Engineer: Which surface of the target does the binder cover?

Analyst: A largely helical face of a carrier domain-containing protein from a Pseudomonadota bacterium, with exposed hydrophobic side chains and several acidic ones around them. The binder is a 73-residue helical minibinder. Every structure and binding effect here comes from computation, not experiment.

Engineer: The target sequence is: MLSALTLDPDIRGVSLNPTDVVQNIIRILRTEFPVLLDIDLQPTTTLLSSGLLDSFAMVTLLASLEQGYAINVDADTLDVMLFETPESIASIVLDAKYHSKG

The starting binder is: SIEEKIEELAEALAENDEEFAEWAARKLKKLARKGKKKSMKRLAEFLRELLEDDYPQFNDKFDALIEAIEAAN

In silico complex, binder last:
């Protein structure tokens, strides 16, 4: 696996950088969904409301991020609005990392 | 009954996306085991909202689960 899905949090150090997480999400999106290769994905590009990504794909992406970052996303923090952009999806990952200790 | 509704939902979802169904079932069952009824309801509502525009065929299964969760409160 040459994609960002195989990233080990220890490779990135003790804490995750928001900019790095956004870039990893963009790379995963381009790798997993070839239709997005023609799209100039930015941190603020809308994904769900624009129709660029299917709603099933959003949770599959989330599951991939949980494995790649070794996190467990808390159901209490999930909000459909957070799935709109690579930036908002990154906030889900960062929040899960911050609260993974409990 | 809640766990039965979770399994029925997961079986329906698996027809479209096995990974989604497994993730959803795993999350919902964990919350049910921990007695976190409000969190379980939030997750069920989140997934329903996420899918309702493109896949309204799952609405009845989500609604049945949410009703079962509410009845347990």
């Amino acid at each position: 696996m040459l994609s960002a899905l195989t990233l080990d949090p220890d490779i990135r150090g003790v804490s995750l950088n928001p900019t790095d997480v956004v870039q990893n999400i963009i790379r995963i999106l381009r790798t997993e969904f070839p239709v997005l290769l023609d799209i100039d994905l930015q941190p603020t590009t809308t994904l769900l409301s624009s129709g660029l990504l299917d709603s099933f794909a959003m949770v599959t992406l989330l599951a991939s991020l949980e494995q790649g970052y070794a996190i467990n996303v808390d159901a209490d923090t999930l909000d459909v609005m957070l799935f709109e952009t690579p930036e908002s999806i990154a906030s889900i990952v960062l929040d899960a990392k911050y609260h993974s200790k409990g | 009954s809640i766990e039965e509704k979770i399994e029925e939902l997961a079986e329906a979802l698996a027809e479209n996306d096995e990974e989604f169904a497994e993730w959803a079932a795993r999350k919902l069952k964990k919350l049910a085991r921990k007695g976190k009824k409000k969190s379980m309801k939030r997750l069920a509502e989140f997934l329903r909202e996420l899918l309702e525009d493109d896949y309204p065929q799952f609405n009845d299964k989500f609604d049945a689960l949410i009703e079962a969760i509410e009845a347990a409160n």

What does Asn16→Val do? The binder's Asn16, in helix 1, rests against target Phe56.

Analyst: It is predicted to be neutral and is not kept. Valine meets the same ring, and small contact shifts elsewhere bring no net gain.

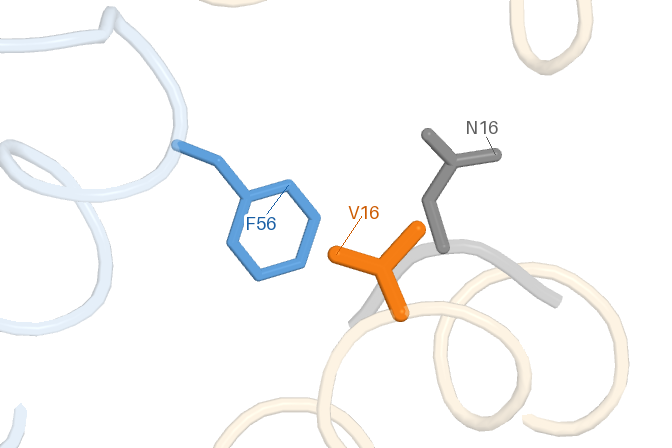
Asn16→Val beside target Phe56, with the old side chain gray, the new one orange and target residues blue. Each close-up shows one of several predicted models, with close polar atoms joined by dashes; the text counts only contacts that most of the models share.

Engineer: What about Met40→Ala/Ala64→Glu? These binder residues, in helices 3 and 4, have no steady contact with the target.

Analyst: Predicted affinity hardly moves, so the parent sequence stays. Neither replacement engages the target, which probably explains the indifference.

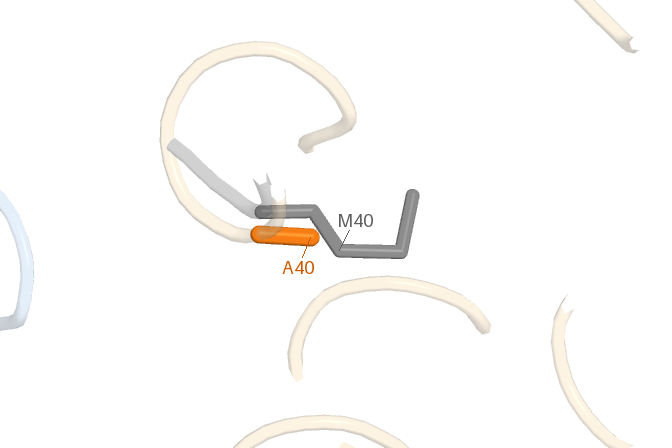
Met40→Ala, with no target residue near enough to draw.

Engineer: Next is Trp23→Tyr/Arg42→Ser. Trp23, in helix 2, lies against target Val59, Leu62 and Ala63 and hydrogen-bonds to Glu66. Arg42, in helix 3, forms a salt bridge with target Asp76.

Analyst: The pair outperforms in silico and becomes the parent sequence. Tyr23 retains those contacts and also packs against Glu66. Ser42 hydrogen-bonds to Asp76 and touches target Ala75. Elsewhere, binder Leu50 gains target Met58, while binder Asp17 loses its hydrogen bond to target Thr60. The smaller side chains may settle more closely, but this step cannot apportion the credit.

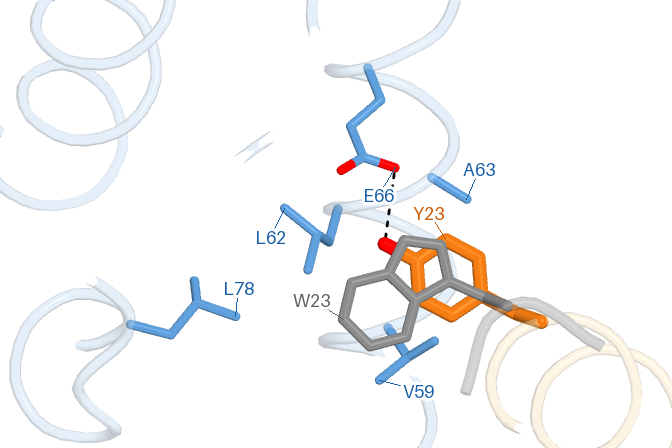
Trp23→Tyr among target Val59, Leu62, Ala63, Glu66 and Leu78.

Engineer: And Lys38→Thr/Phe58→Pro? Binder Lys38 only grazes target Asp76, and binder Phe58, in helix 4, starts out against target Phe56.

Analyst: Predicted affinity decreases sharply, and the pair is dropped. No reliable binding pose emerges. Proline could disturb helix 4 while removing an aromatic side chain, though threonine may contribute too.

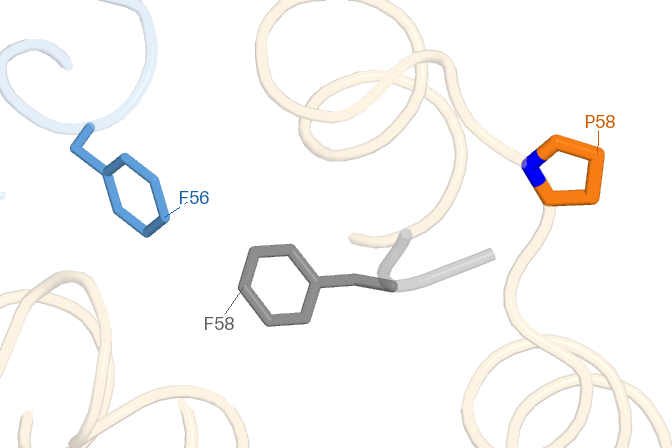
Phe58→Pro overlaid on the parent's pose, near target Phe56.

Engineer: How does Leu50→Asp fare? This helix 3 leucine touches target Ser55, Met58 and Val80, and its backbone hydrogen-bonds to Ser55.

Analyst: It is computed to be highly unfavorable and is discarded. The complex cannot be modelled with confidence. Burying a carboxylate against methionine and valine would strip away its water with little compensation, a likely cause.

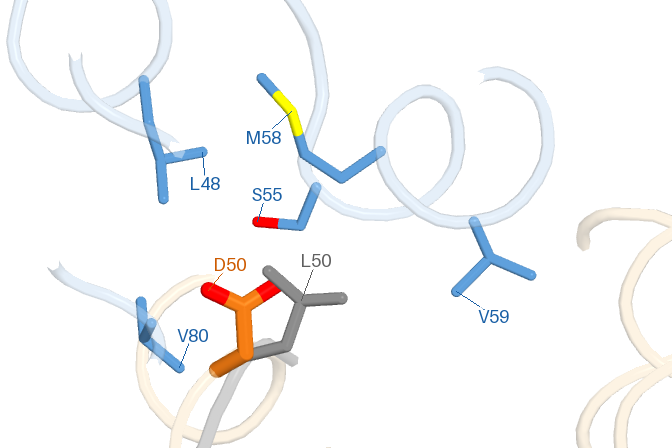
Leu50→Asp overlaid on the parent's pose, among target Leu48, Ser55, Met58, Val59 and Val80.

Engineer: Consider Phe20→Ile. Binder Phe20, in helix 2, sits on target Phe56 and Val59.

Analyst: Predicted affinity increases, and Ile20 joins the parent sequence. It keeps both partners and adds target Thr60. Binder Leu47 now reaches Val59, and hydrogen bonds form from binder Lys27 to the backbone of target Val73 and from binder Asp54 to target Ser55. A compact, branched side chain may let the surfaces seat better.

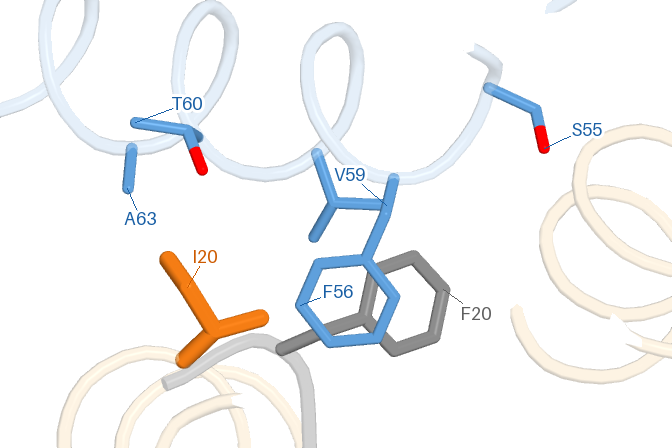
Phe20→Ile beside target Ser55, Phe56, Val59, Thr60 and Ala63.

Engineer: What happens with Leu47→Met/Glu49→Gly? Both are in helix 3, with Leu47 against target Val59 and Glu49 against target Val80.

Analyst: The combination underperforms in silico and is left behind. Met47 still meets Val59, but Gly49 has no lasting contact, and binder Tyr23 loses Val59. Reduced packing and glycine's poor helix propensity are plausible causes, although the two edits are not separated.

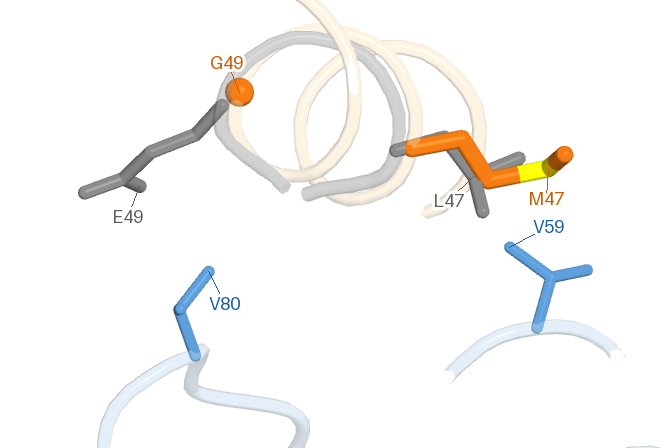
Leu47→Met/Glu49→Gly with target Val59 and Val80.

Engineer: And Ala32→Val, where the binder's helix 2 makes no stable target contact?

Analyst: No real change is predicted, so alanine remains. Valine also stays clear of the target, leaving its extra carbons nothing to bind.

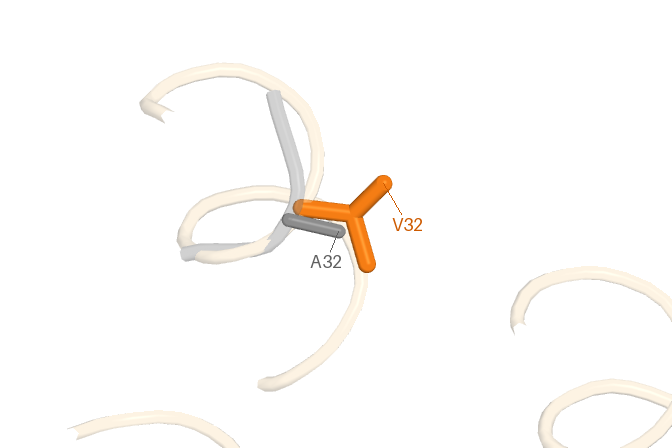
Ala32→Val, with no target residue within drawing range.

Engineer: Take Tyr23→His. The tyrosine covers target Val59, Leu62, Ala63 and Glu66, and hydrogen-bonds to that glutamate.

Analyst: This is expected to reduce affinity and is not adopted. Histidine preserves the hydrogen bond but packs only against Ala63. Its smaller, more polar ring apparently leaves uncovered the hydrophobic surface that tyrosine and tryptophan reach.

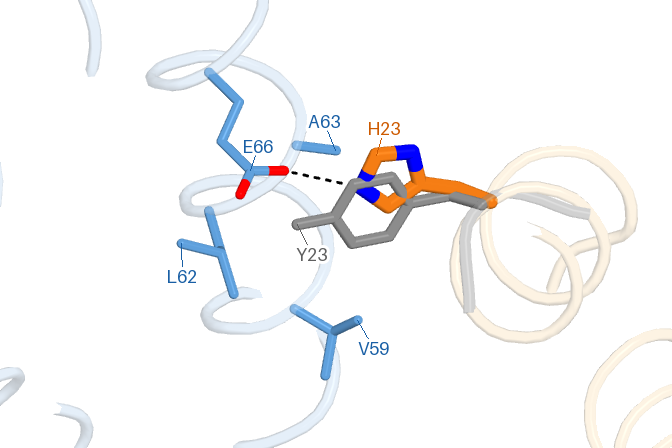
Tyr23→His facing target Val59, Leu62, Ala63 and Glu66.

Engineer: What of Leu43→Glu? This helix 3 leucine just brushes target Ala75 and Leu78.

Analyst: The edit is predicted to be deleterious, so leucine stays. Glu43 packs against Ala75, but binder Lys27 loses its hydrogen bond to target Asn72, and binder Phe46 loses target Asp79. A negative charge may sit poorly beside nonpolar residues on an already acidic surface.

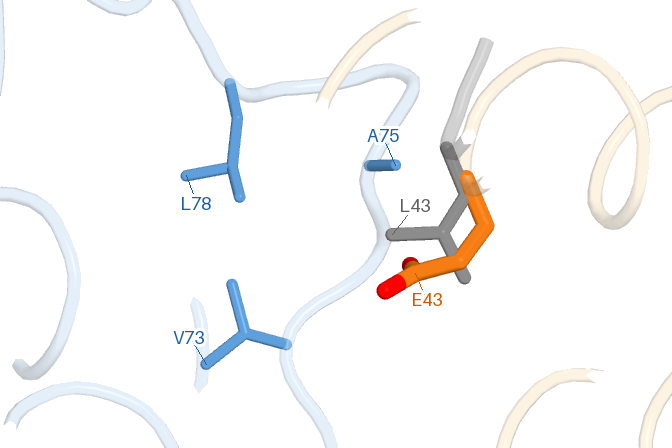
Leu43→Glu near target Val73, Ala75 and Leu78.

Engineer: Now Ser39→Thr/Phe46→Pro, both in helix 3. Ser39 hydrogen-bonds to target Asp76, while Phe46 nestles among target Leu78, Asp79, Val80 and Phe83.

Analyst: Predicted affinity falls steeply, and neither edit is kept. There is no dependable pose to inspect. Losing a well-packed ring and placing proline within a helix seems likelier to matter than the conservative threonine, but that is inference.

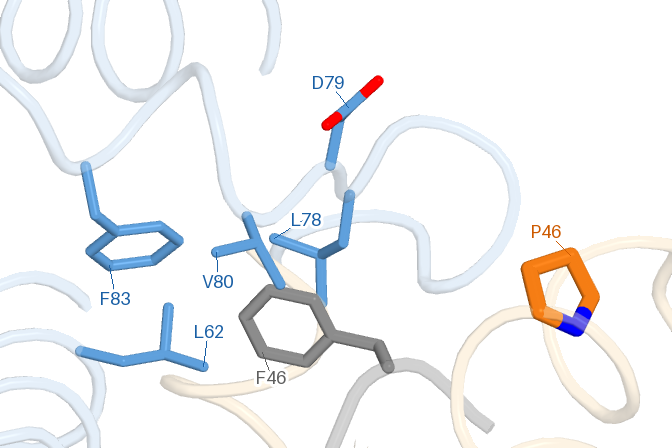
Phe46→Pro overlaid on the parent's pose, with target Leu62, Leu78, Asp79, Val80 and Phe83.

Engineer: How about Glu49→Leu/Leu50→Gln? Glu49 leans on target Val80, and Leu50 on target Ser55, Met58 and Val80.

Analyst: This pair underperforms badly in silico and is set aside. Leu49 finds no steady partner. Gln50 keeps the backbone hydrogen bond and touches Met58 and Val80, but no longer packs against Ser55. Binder Tyr55 also lets go of target Asp54. As with aspartate, a polar group may be ill suited to position 50, though Leu49 could share responsibility.

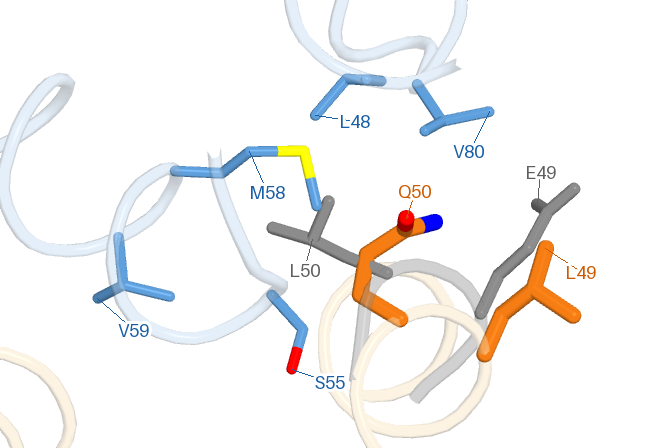
Glu49→Leu/Leu50→Gln with target Leu48, Ser55, Met58, Val59 and Val80.

Engineer: Then Ile20→Leu/Tyr55→Trp? Ile20 touches target Phe56, Val59 and Thr60. Binder Tyr55, in a loop, packs against target Asp54 and Phe56 and hydrogen-bonds to that aspartate.

Analyst: Together they are expected to reduce affinity greatly, and the parent sequence stands. Leu20 retains only Val59. Trp55 loses Asp54 and merely skims target Ser55 and Phe56. Both positions loosen around Phe56, suggesting that shape matters as well as hydrophobicity.

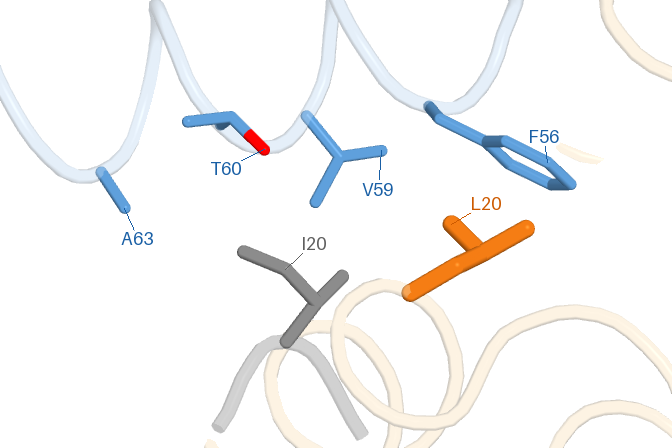
Ile20→Leu near target Phe56, Val59, Thr60 and Ala63.

Engineer: What does Tyr23→Trp do alone? Tyrosine currently spans target Val59, Leu62, Ala63 and Glu66.

Analyst: It comes out about even in silico, so tyrosine is retained. Tryptophan covers the first three and still hydrogen-bonds to Glu66, while binder Leu51 picks up Val59. Either large ring with a hydrogen-bond donor seems adequate.

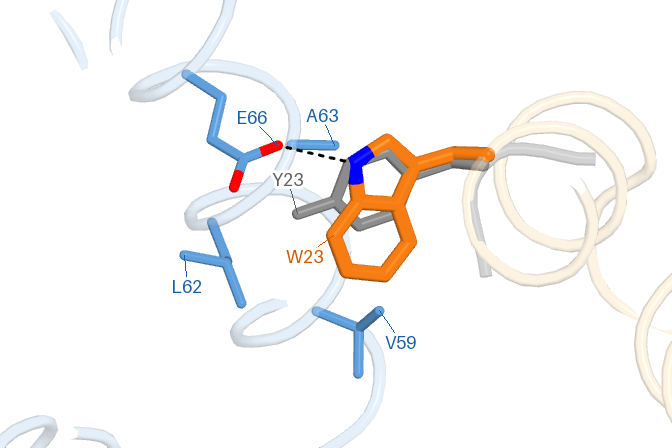
Tyr23→Trp against target Val59, Leu62, Ala63 and Glu66.

Engineer: And Ile20→Gln/Phe46→Gln? Ile20 contacts target Phe56, Val59 and Thr60, and Phe46 contacts target Leu78, Asp79, Val80 and Phe83.

Analyst: The pair is predicted to be strongly deleterious and is dropped. No credible pose is found. Putting amides into two largely hydrophobic patches probably costs too much packing, though each edit's share is unknown.

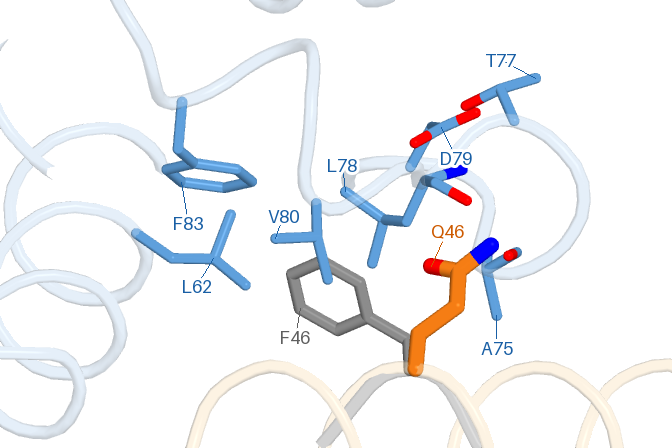
Phe46→Gln overlaid on the parent's pose, with target Leu78, Asp79, Val80, Phe83 and their neighbors.

Engineer: What does Asn16→Val do in the present parent sequence? Asn16 still rests on target Phe56.

Analyst: Here it is expected to enhance affinity, and it is carried forward. Val16 touches the same ring, so the contacts don't explain the difference from its earlier neutral showing. Perhaps a nonpolar side chain fits better now that Ile20 lies nearby.

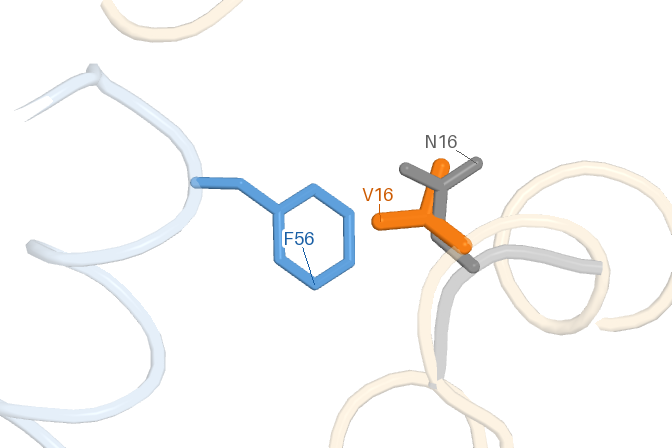
Asn16→Val next to target Phe56.

Engineer: What about Ser42→Arg? The serine hydrogen-bonds to target Asp76.

Analyst: Predicted affinity is essentially unchanged, and serine stays. Arginine packs against Asp76 and restores the salt bridge, perhaps offset by the cost of ordering and desolvating a long side chain. Neither this reversal nor the one at position 23 has a clear effect alone, so their earlier joint gain remains unassigned.

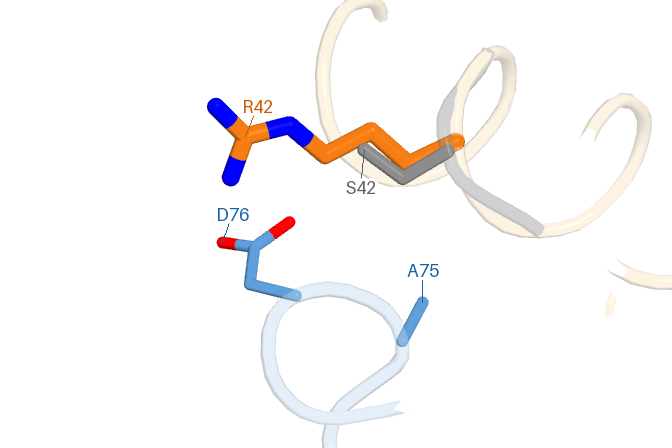
Ser42→Arg beside target Ala75 and Asp76.

Engineer: And Lys37→Leu/Asp53→Asn? Neither of these helix 3 residues holds a steady target contact.

Analyst: The combination is computed to be very unfavorable and is not kept. It yields no trustworthy pose, which direct contacts cannot explain. Removing two charges might disturb the binder's own structure.

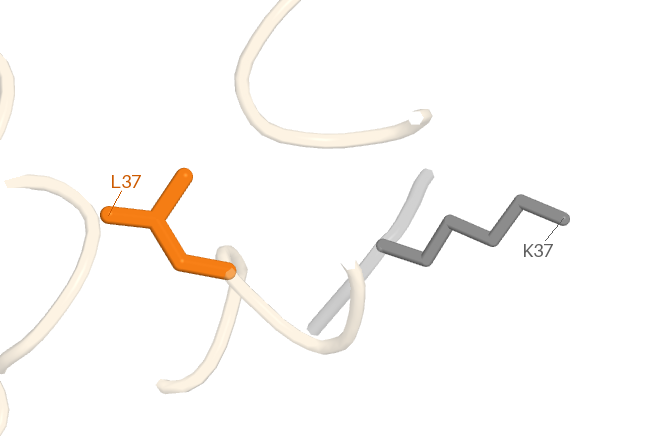
Lys37→Leu overlaid on the parent's pose, with no target residue close enough to show.

Engineer: Which design is best overall?

Analyst: The one carrying Asn16→Val/Phe20→Ile/Trp23→Tyr/Arg42→Ser. It far outperforms the starting binder in silico, with a confidently modelled interface.

Its sequence is: SIEEKIEELAEALAEVDEEIAEYAARKLKKLARKGKKKSMKSLAEFLRELLEDDYPQFNDKFDALIEAIEAAN

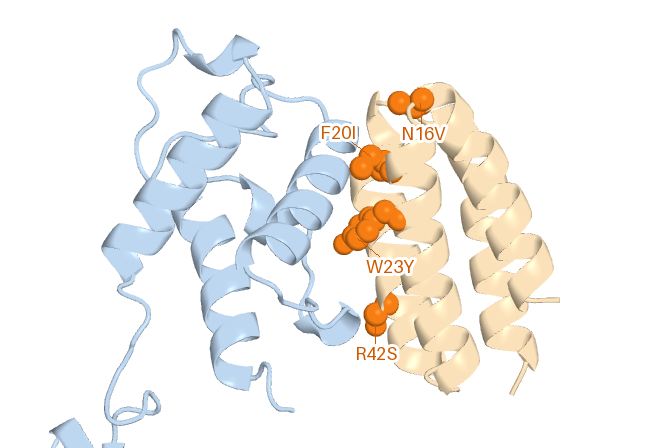
The final complex, with the target pale blue, the binder pale orange and side chains differing from the start as orange spheres.

Engineer: So what does this target want from a binder?

Analyst: The predictions favor closely fitted nonpolar side chains around target Phe56 and Val59, supplied by binder Val16, Ile20, Leu47 and Leu51. They favor a large hydrogen-bonding aromatic at binder position 23, tyrosine or tryptophan, reaching target Glu66. Binder Leu50 covers target Met58 and Val80, and binder Phe46 fills the patch around target Leu78 and Phe83, although Phe46 changes only in paired edits.

Around these, the modelled interface uses polar partners: binder Lys27 for target Glu66, Asn72 and the Val73 backbone, binder Ser39 and either serine or arginine at 42 for target Asp76, binder Asp54 for target Ser55, and binder Tyr55 for target Asp54.

The predictions disfavor acidic residues at binder positions 43 and 50 and histidine at 23. With less certainty, because the edits come in pairs, they also argue against glutamine at 20, 46 or 50, leucine at 20 together with tryptophan at 55, proline or glycine within the helices, and removing the charges at 37 and 53 together.